# Fitting a helical minibinder to a DUF7480 protein

A tyrosine sits partway along one strand of the DUF7480 domain-containing protein from Mixta, offering a broad ring among smaller threonine and valine side chains. This post follows edits to a 63-residue minibinder that lay across that surface. All structures and binding outcomes here came from computation, and none was measured.

Target sequence: MNWIRLIYLTVSLVGLTACESSILDIYPANVITVGENVCVLIAAEENEFLNGIQIVEAGQEKEAWRKYFDYQTTKDPIRLYPDRCVPDFGYAWQTGKAYSFLTETFYRDKEKVGGRNFTATFTLYRVDGKLMATRI

Starting binder: GAEELLEELEEAIEEAKGNPKYEEVKGTLKVMLKLAKKADDDEERAIHIIRKAAEILEIVMSQ

The two are predicted to dock like this:
Amino acid sequence: MNWIRLIYLTVSLVGLTACESSILDIYPANVITVGENVCVLIAAEENEFLNGIQIVEAGQEKEAWRKYFDYQTTKDPIRLYPDRCVPDFGYAWQTGKAYSFLTETFYRDKEKVGGRNFTATFTLYRVDGKLMATRI
Amino acid sequence: GAEELLEELEEAIEEAKGNPKYEEVKGTLKVMLKLAKKADDDEERAIHIIRKAAEILEIVMSQ
Repeated sequence: MNWIRLIYLTVSLVGLTACESSILDIYPANVITVGENVCVLIAAEENEFLNGIQIVEAGQEKEAWRKYFDYQTTKDPIRLYPDRCVPDFGYAWQTGKAYSFLTETFYRDKEKVGGRNFTATFTLYRVDGKLMATRI
Repeated sequence: GAEELLEELEEAIEEAKGNPKYEEVKGTLKVMLKLAKKADDDEERAIHIIRKAAEILEIVMSQ
């Protein structure tokens, strides 16, 4: 067997493993309104908790608004539920704008490690005074 | 494609100007048009945004 063929096969295997490390799992979030509140919903699983959120105005060169926790030291992490709004911590929403909402989660579970990322991009507007959100 | 849908939407917006219901969503439609134009290398994305903008306009104009 030729030394050159062994080197070629080794390089190919290394390339495949390197590609795997750059893929992020990003899941869709839904957005609804409840009265005057923006409500982001994710398909949260059992023992899935909030690591943090980011809110950024879409189509603008503005810094993201962020709220993060230290999951290693947080004593009472915020549990997430599929039928409850992801907390927005009083973010000042404005109609006539579009937003991207990123939710980062983590598990506290014997068999699950790490967490997930959920995104929704949506517009916020009013129809007859009623607050409306449309995912885009 | 997306260029033709955008032209149709812009014409519908022009006809809606002056209507108080359009004024409620004017800002939202402007931002959506901007996003659709920024997606010019992703025709499917641009079409999706334009269709959503048209849906919003239809809702407010059909009240």

The tyrosine is the target's Y125, with T123 on one side and V127 and the loop residue D128 on the other. From the binder's helix 2, V25 and T28 rested against Y125, M32 met T123, and E24 reached D128. From helix 3, I56 also lay on Y125, I59 and V60 covered V127, and R45, H48 and K52 gathered around the target's I136. Each round edited the running best, which was at first the starting design.

## The V127 and T123 flanks

Round 1, V60L, was predicted to be neutral. The binder's V60 had touched the target's V127, whereas leucine found no lasting partner. Elsewhere, the binder's K21 and E24 settled against the target's R126 to D128 stretch, and M32 left T123. The valine contact appeared dispensable, but the swap offered no advantage and was not kept.

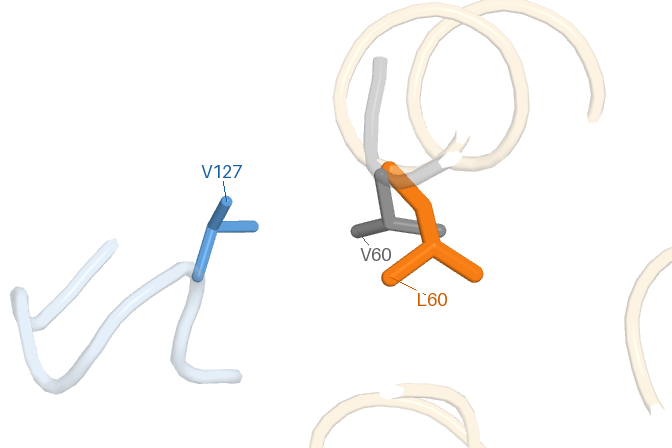
V60L beside the target's V127, with the old side chain in gray, the new one in orange and target residues in blue. Here and below, any dashes link polar atoms that lie close in one sampled model; the description keeps to bonds found in a majority of the models.

In round 2, M32G was predicted to bind far worse. Methionine had rested on the target's T123, and with glycine the binder could no longer be placed reliably. Glycine leaves no side chain to fill the space and also tends to loosen a helix, so either effect could have contributed.

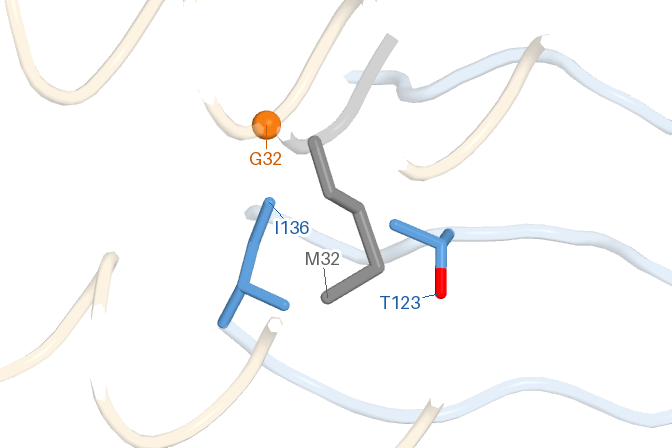
M32G with the target's T123 and I136.

## The strand around Y125

Round 3 paired E24Y with T28F and was predicted to be strongly deleterious. The binder's E24 had hydrogen bonded to the backbone of the target's D128. T28 had nestled against T123 and Y125 while bonding to the L124 backbone. The variant had no dependable binding geometry. Large rings may have crowded this close approach, although neither edit could be blamed separately.

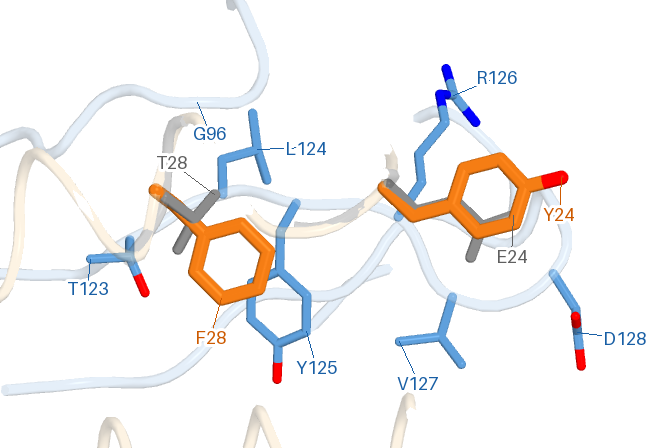
T28F and E24Y laid onto the earlier design's pose, near the target's G96 and T123 through D128.

Round 4, K38S with I56R, was also predicted to bind much worse, and its placement was uncertain. The binder's K38 had only grazed the target's G59, while I56 had lain against Y125 and T134. Putting a charge into that snug contact seems the likelier problem, but the two edits were not tested apart.

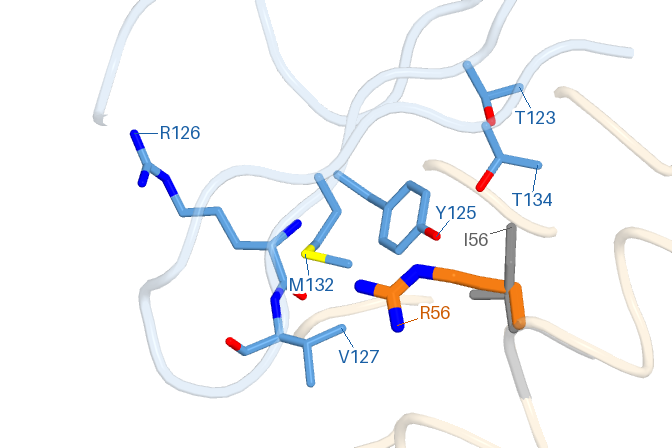
I56R laid onto the earlier design's pose, among the target's T123, Y125, V127 and T134.

M32Y, in round 5, was predicted to be deleterious. Tyrosine kept methionine's contact with the target's T123, added a hydrogen bond to it and reached I136. The binder's E24 also gained contacts around the D128 loop. However, V25 lost Y125, T28 lost its bond to the L124 backbone, and K52 lost T134. The rigid ring seems to have made its own contacts at its neighbors' expense. Together with the glycine result, this suggested that position 32 suited a flexible side chain of moderate size.

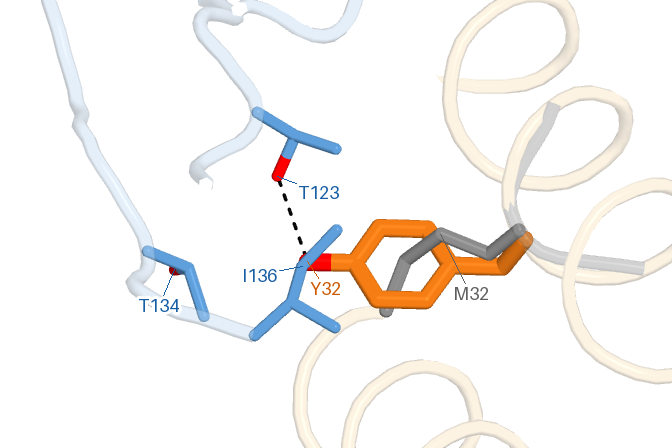
M32Y with the target's T123, T134 and I136, the old binder laid onto the new pose.

Round 6 combined K21H and T28Y, and predicted binding fell sharply. The binder's K21 had merely brushed the target's D128, whereas T28 had sat tight against the strand. No reliable arrangement emerged for the variant. Both designs with a ring at position 28 had now fared badly, which pointed to limited room there, though each carried a second edit.

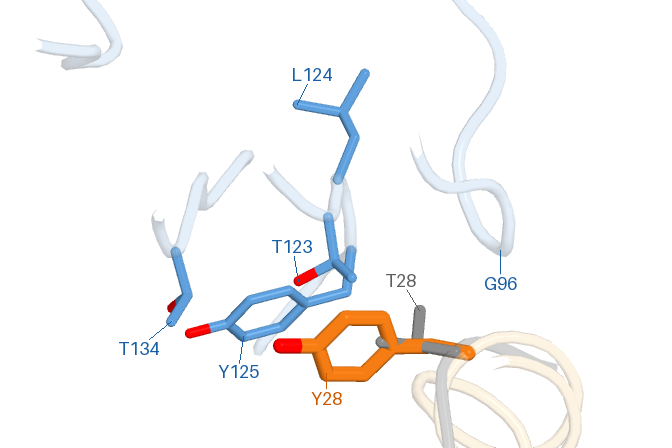
T28Y laid onto the earlier design's pose, near the target's G96, T123, L124, Y125 and T134.

## Helix 2 along the strand and the D128 loop

Round 7, E24D, was predicted to be beneficial. Glutamate had bonded to the backbone of the target's D128, but that put two negative charges close together. The shorter aspartate only skimmed Y125, R126 and D128. Meanwhile, the binder's T28 gained a hydrogen bond to T123, M32 moved from T123 to I136, and Q63 replaced V60 against V127. Reduced repulsion or the slightly different seating may have helped in this particular design. E24D was carried forward.

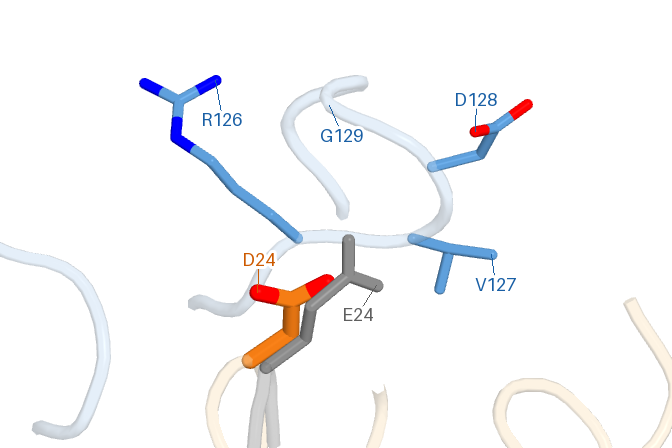
E24D beside the target's R126, V127, D128 and G129.

With V25W in round 8, the binder was predicted to bind far worse than the new running best. Valine had rested directly on the target's Y125, and the tryptophan variant had no trustworthy fit. Two aromatic rings can stack well, but only given room, and a space suited to valine was probably too small.

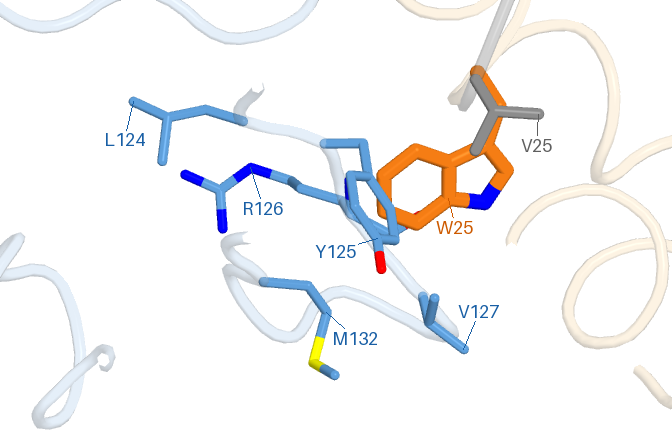
V25W laid onto the earlier design's pose, near the target's L124 through V127 and M132.

Round 9 brought V25I and K38F, a pair predicted to be neutral. Isoleucine preserved valine's contact with the target's Y125, while phenylalanine gave up lysine's faint touch on G59. The binder's R45 and I49 gained contacts with I136 to no overall benefit. Position 25 apparently tolerated one more carbon, though not tryptophan's bulk. Neither edit was kept.

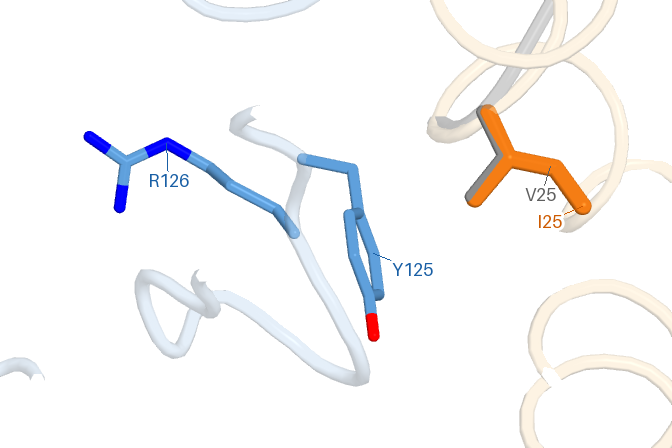
V25I next to the target's Y125 and R126.

In round 10, T28S was predicted to bind better. Serine did everything threonine had done, lying against the target's T123 and Y125 and hydrogen bonding to T123 and the L124 backbone. The binder's M32 also regained T123, and R45 leaned onto I136. Dropping the methyl group while keeping the hydroxyl may have let the helix sit more comfortably, consistent with the poor showing of the designs with rings here. T28S joined the running best.

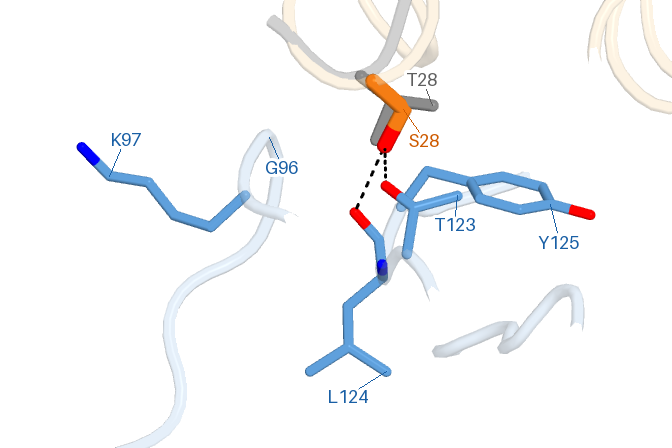
T28S among the target's G96, K97, T123, L124 and Y125.

Round 11, K21S, was predicted to be neutral. By then the binder's K21 formed a salt bridge with the target's D128, and serine made no consistent contact in its place. Salt bridges at an interface's edge compete with water and often contribute little, which may explain the indifference. Lysine stayed.

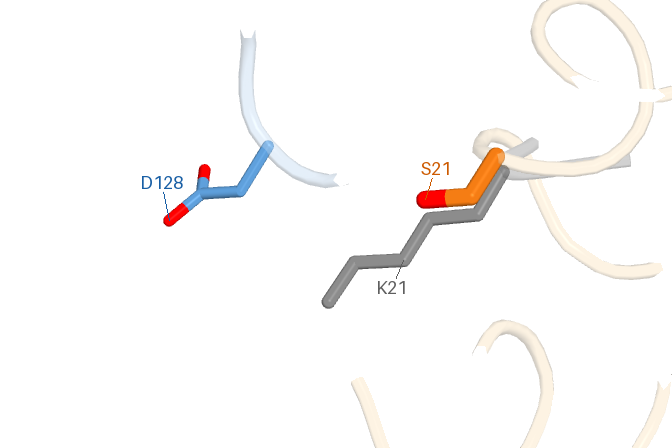
K21S and the target's D128.

G27S, the edit in round 12, was predicted to be deleterious. The binder's glycine had just skirted the target's G96, and serine pressed against it, with no other contacts changing. Where glycine faces glycine, backbones can approach closely, so even a small side chain may have acted as a wedge. Glycine was retained.

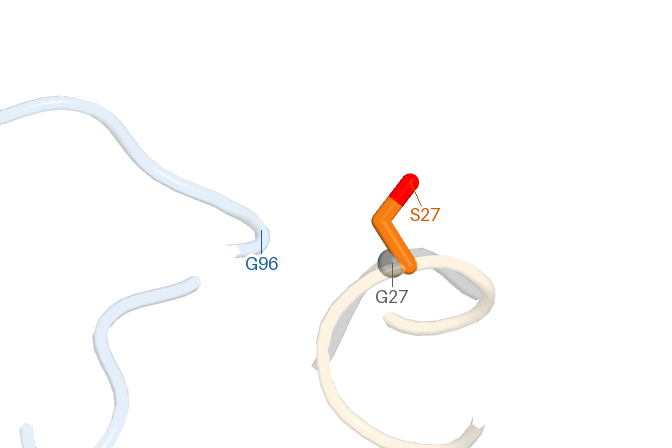
G27S opposite the target's G96.

Round 13 combined N19Y with D24E and was predicted to bind better. Binder position 19, in a loop, made no stable target contact as either residue. The restored glutamate reached farther than aspartate, lying along the target's R126 and V127 and bonding to the backbones of D128 and G129, despite the nearby like charge. The binder's K34 gained a bond to the G59 backbone and K52 met I136, while M32 and R45 lost their packing against I136 and I56 left T134.

This reversed the edit from round 7, so neither acid could be called generally preferable. The longer reach may have paid off once S28 was present, or Y19 may have acted indirectly. Both edits were carried forward, with the credit unresolved.

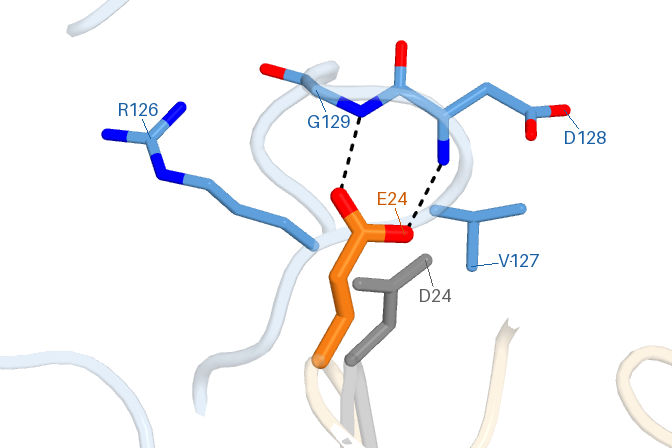
D24E with the target's R126, V127, D128 and G129, the old binder laid onto the new pose.

## Helix 3, from V127 to I136

In round 14, I59R was predicted to be deleterious. Isoleucine had covered the target's V127, and arginine traded that for a hydrogen bond to Y125. The binder's K34 and R45 also lost their bonds to the backbones of G59 and I136. A new polar contact was apparently poor compensation for the nonpolar one and the disturbance farther away.

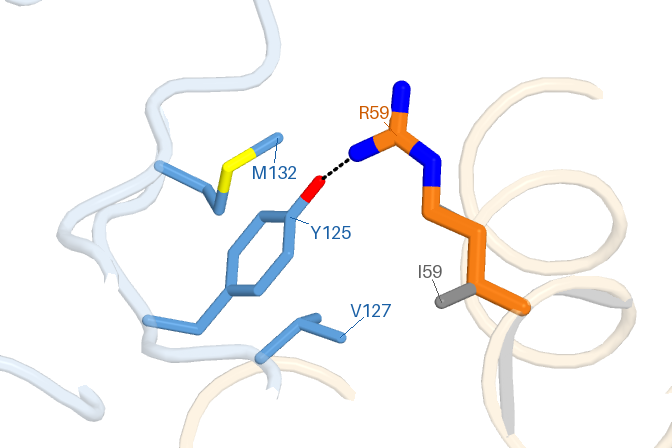
I59R near the target's Y125, V127 and M132.

Round 15, R45L, was predicted to bind worse. Arginine had hydrogen bonded to the backbone of the target's I136, which leucine's side chain cannot do, and leucine found no other regular partner. The binder's M32, K52 and I56 gained contacts along T134 to I136, but E24 lost its hold on R126 and G129. The long, charged arginine may have helped anchor this end of the interface.

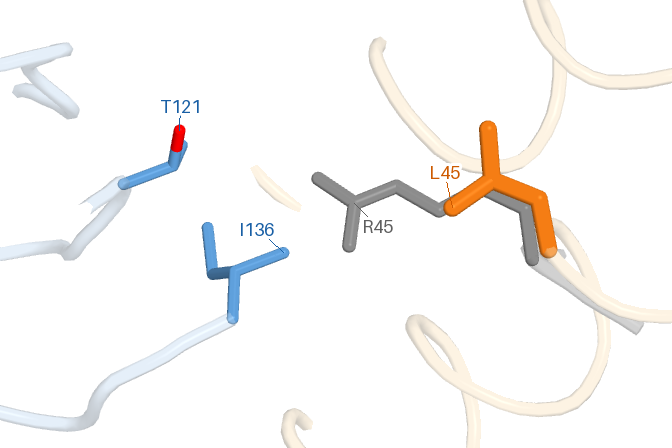
R45L with the target's T121 and I136.

Round 16 paired R45Q with E55L and was predicted to be strongly deleterious. Glutamine can donate hydrogen bonds, but it is shorter and uncharged, and it did not keep arginine's bond to the target's I136. Binder position 55 stayed clear of the target before and after. New contacts from M32 to I136 and from K52 to R135 did not compensate. The result again fit a preference for arginine, but the contacts did not explain the larger drop, and E55L may have contributed.

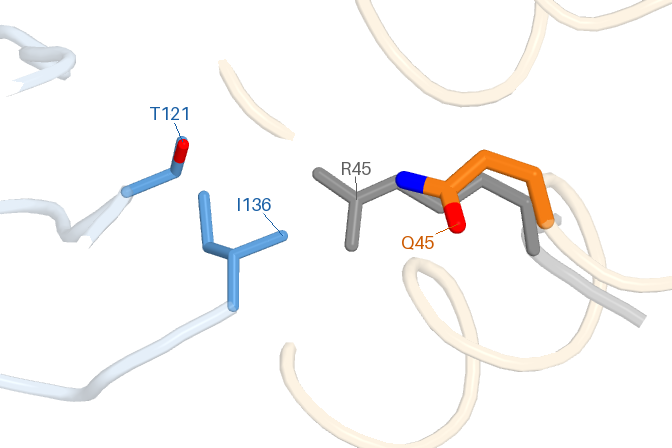
R45Q with the target's T121 and I136.

## What this target wants

The best design was the one from round 13, which had a confidently modelled interface and was predicted to bind far better than the start. With position 24 back at glutamate, it differed only by N19Y and T28S.

Final binder: GAEELLEELEEAIEEAKGYPKYEEVKGSLKVMLKLAKKADDDEERAIHIIRKAAEILEIVMSQ

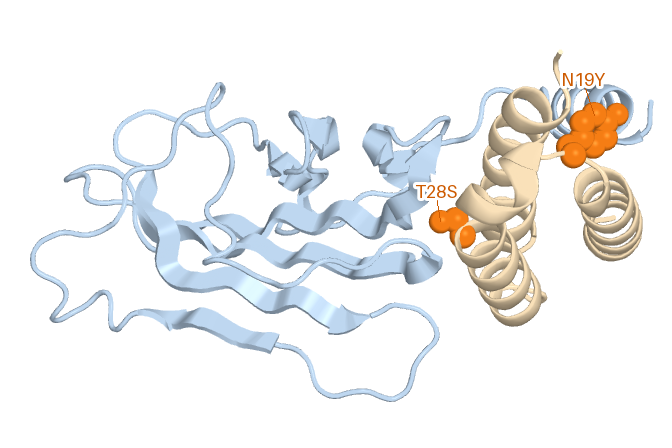
The whole final complex, with the target in pale blue, the binder in pale orange and side chains that differ from the start as orange spheres.

The predictions favored a close fit of helix 2 against the target's T123 to Y125 strand. That meant a small hydroxyl side chain at binder position 28, with serine ahead of threonine, along with glycine at 27, valine or isoleucine at 25, and flexible methionine at 32. At 24, an acidic residue faced the D128 loop, its preferred length apparently depending on the rest of the design.

On helix 3, the predictions favored isoleucine at 59 against the target's V127 and arginine at 45 reaching the I136 backbone. Nonpolar I56 against Y125 also looked worth keeping, though it was only changed as part of a pair. Binder positions 21 and 60 were more forgiving.

The changes to avoid, by these predictions, were aromatic bulk at 25, 32 and probably 28, glycine at 32, even a small side chain at 27, and arginine in the nonpolar contacts at 59 and probably 56. An added hydrogen bond did not help when it came at the cost of the surrounding fit.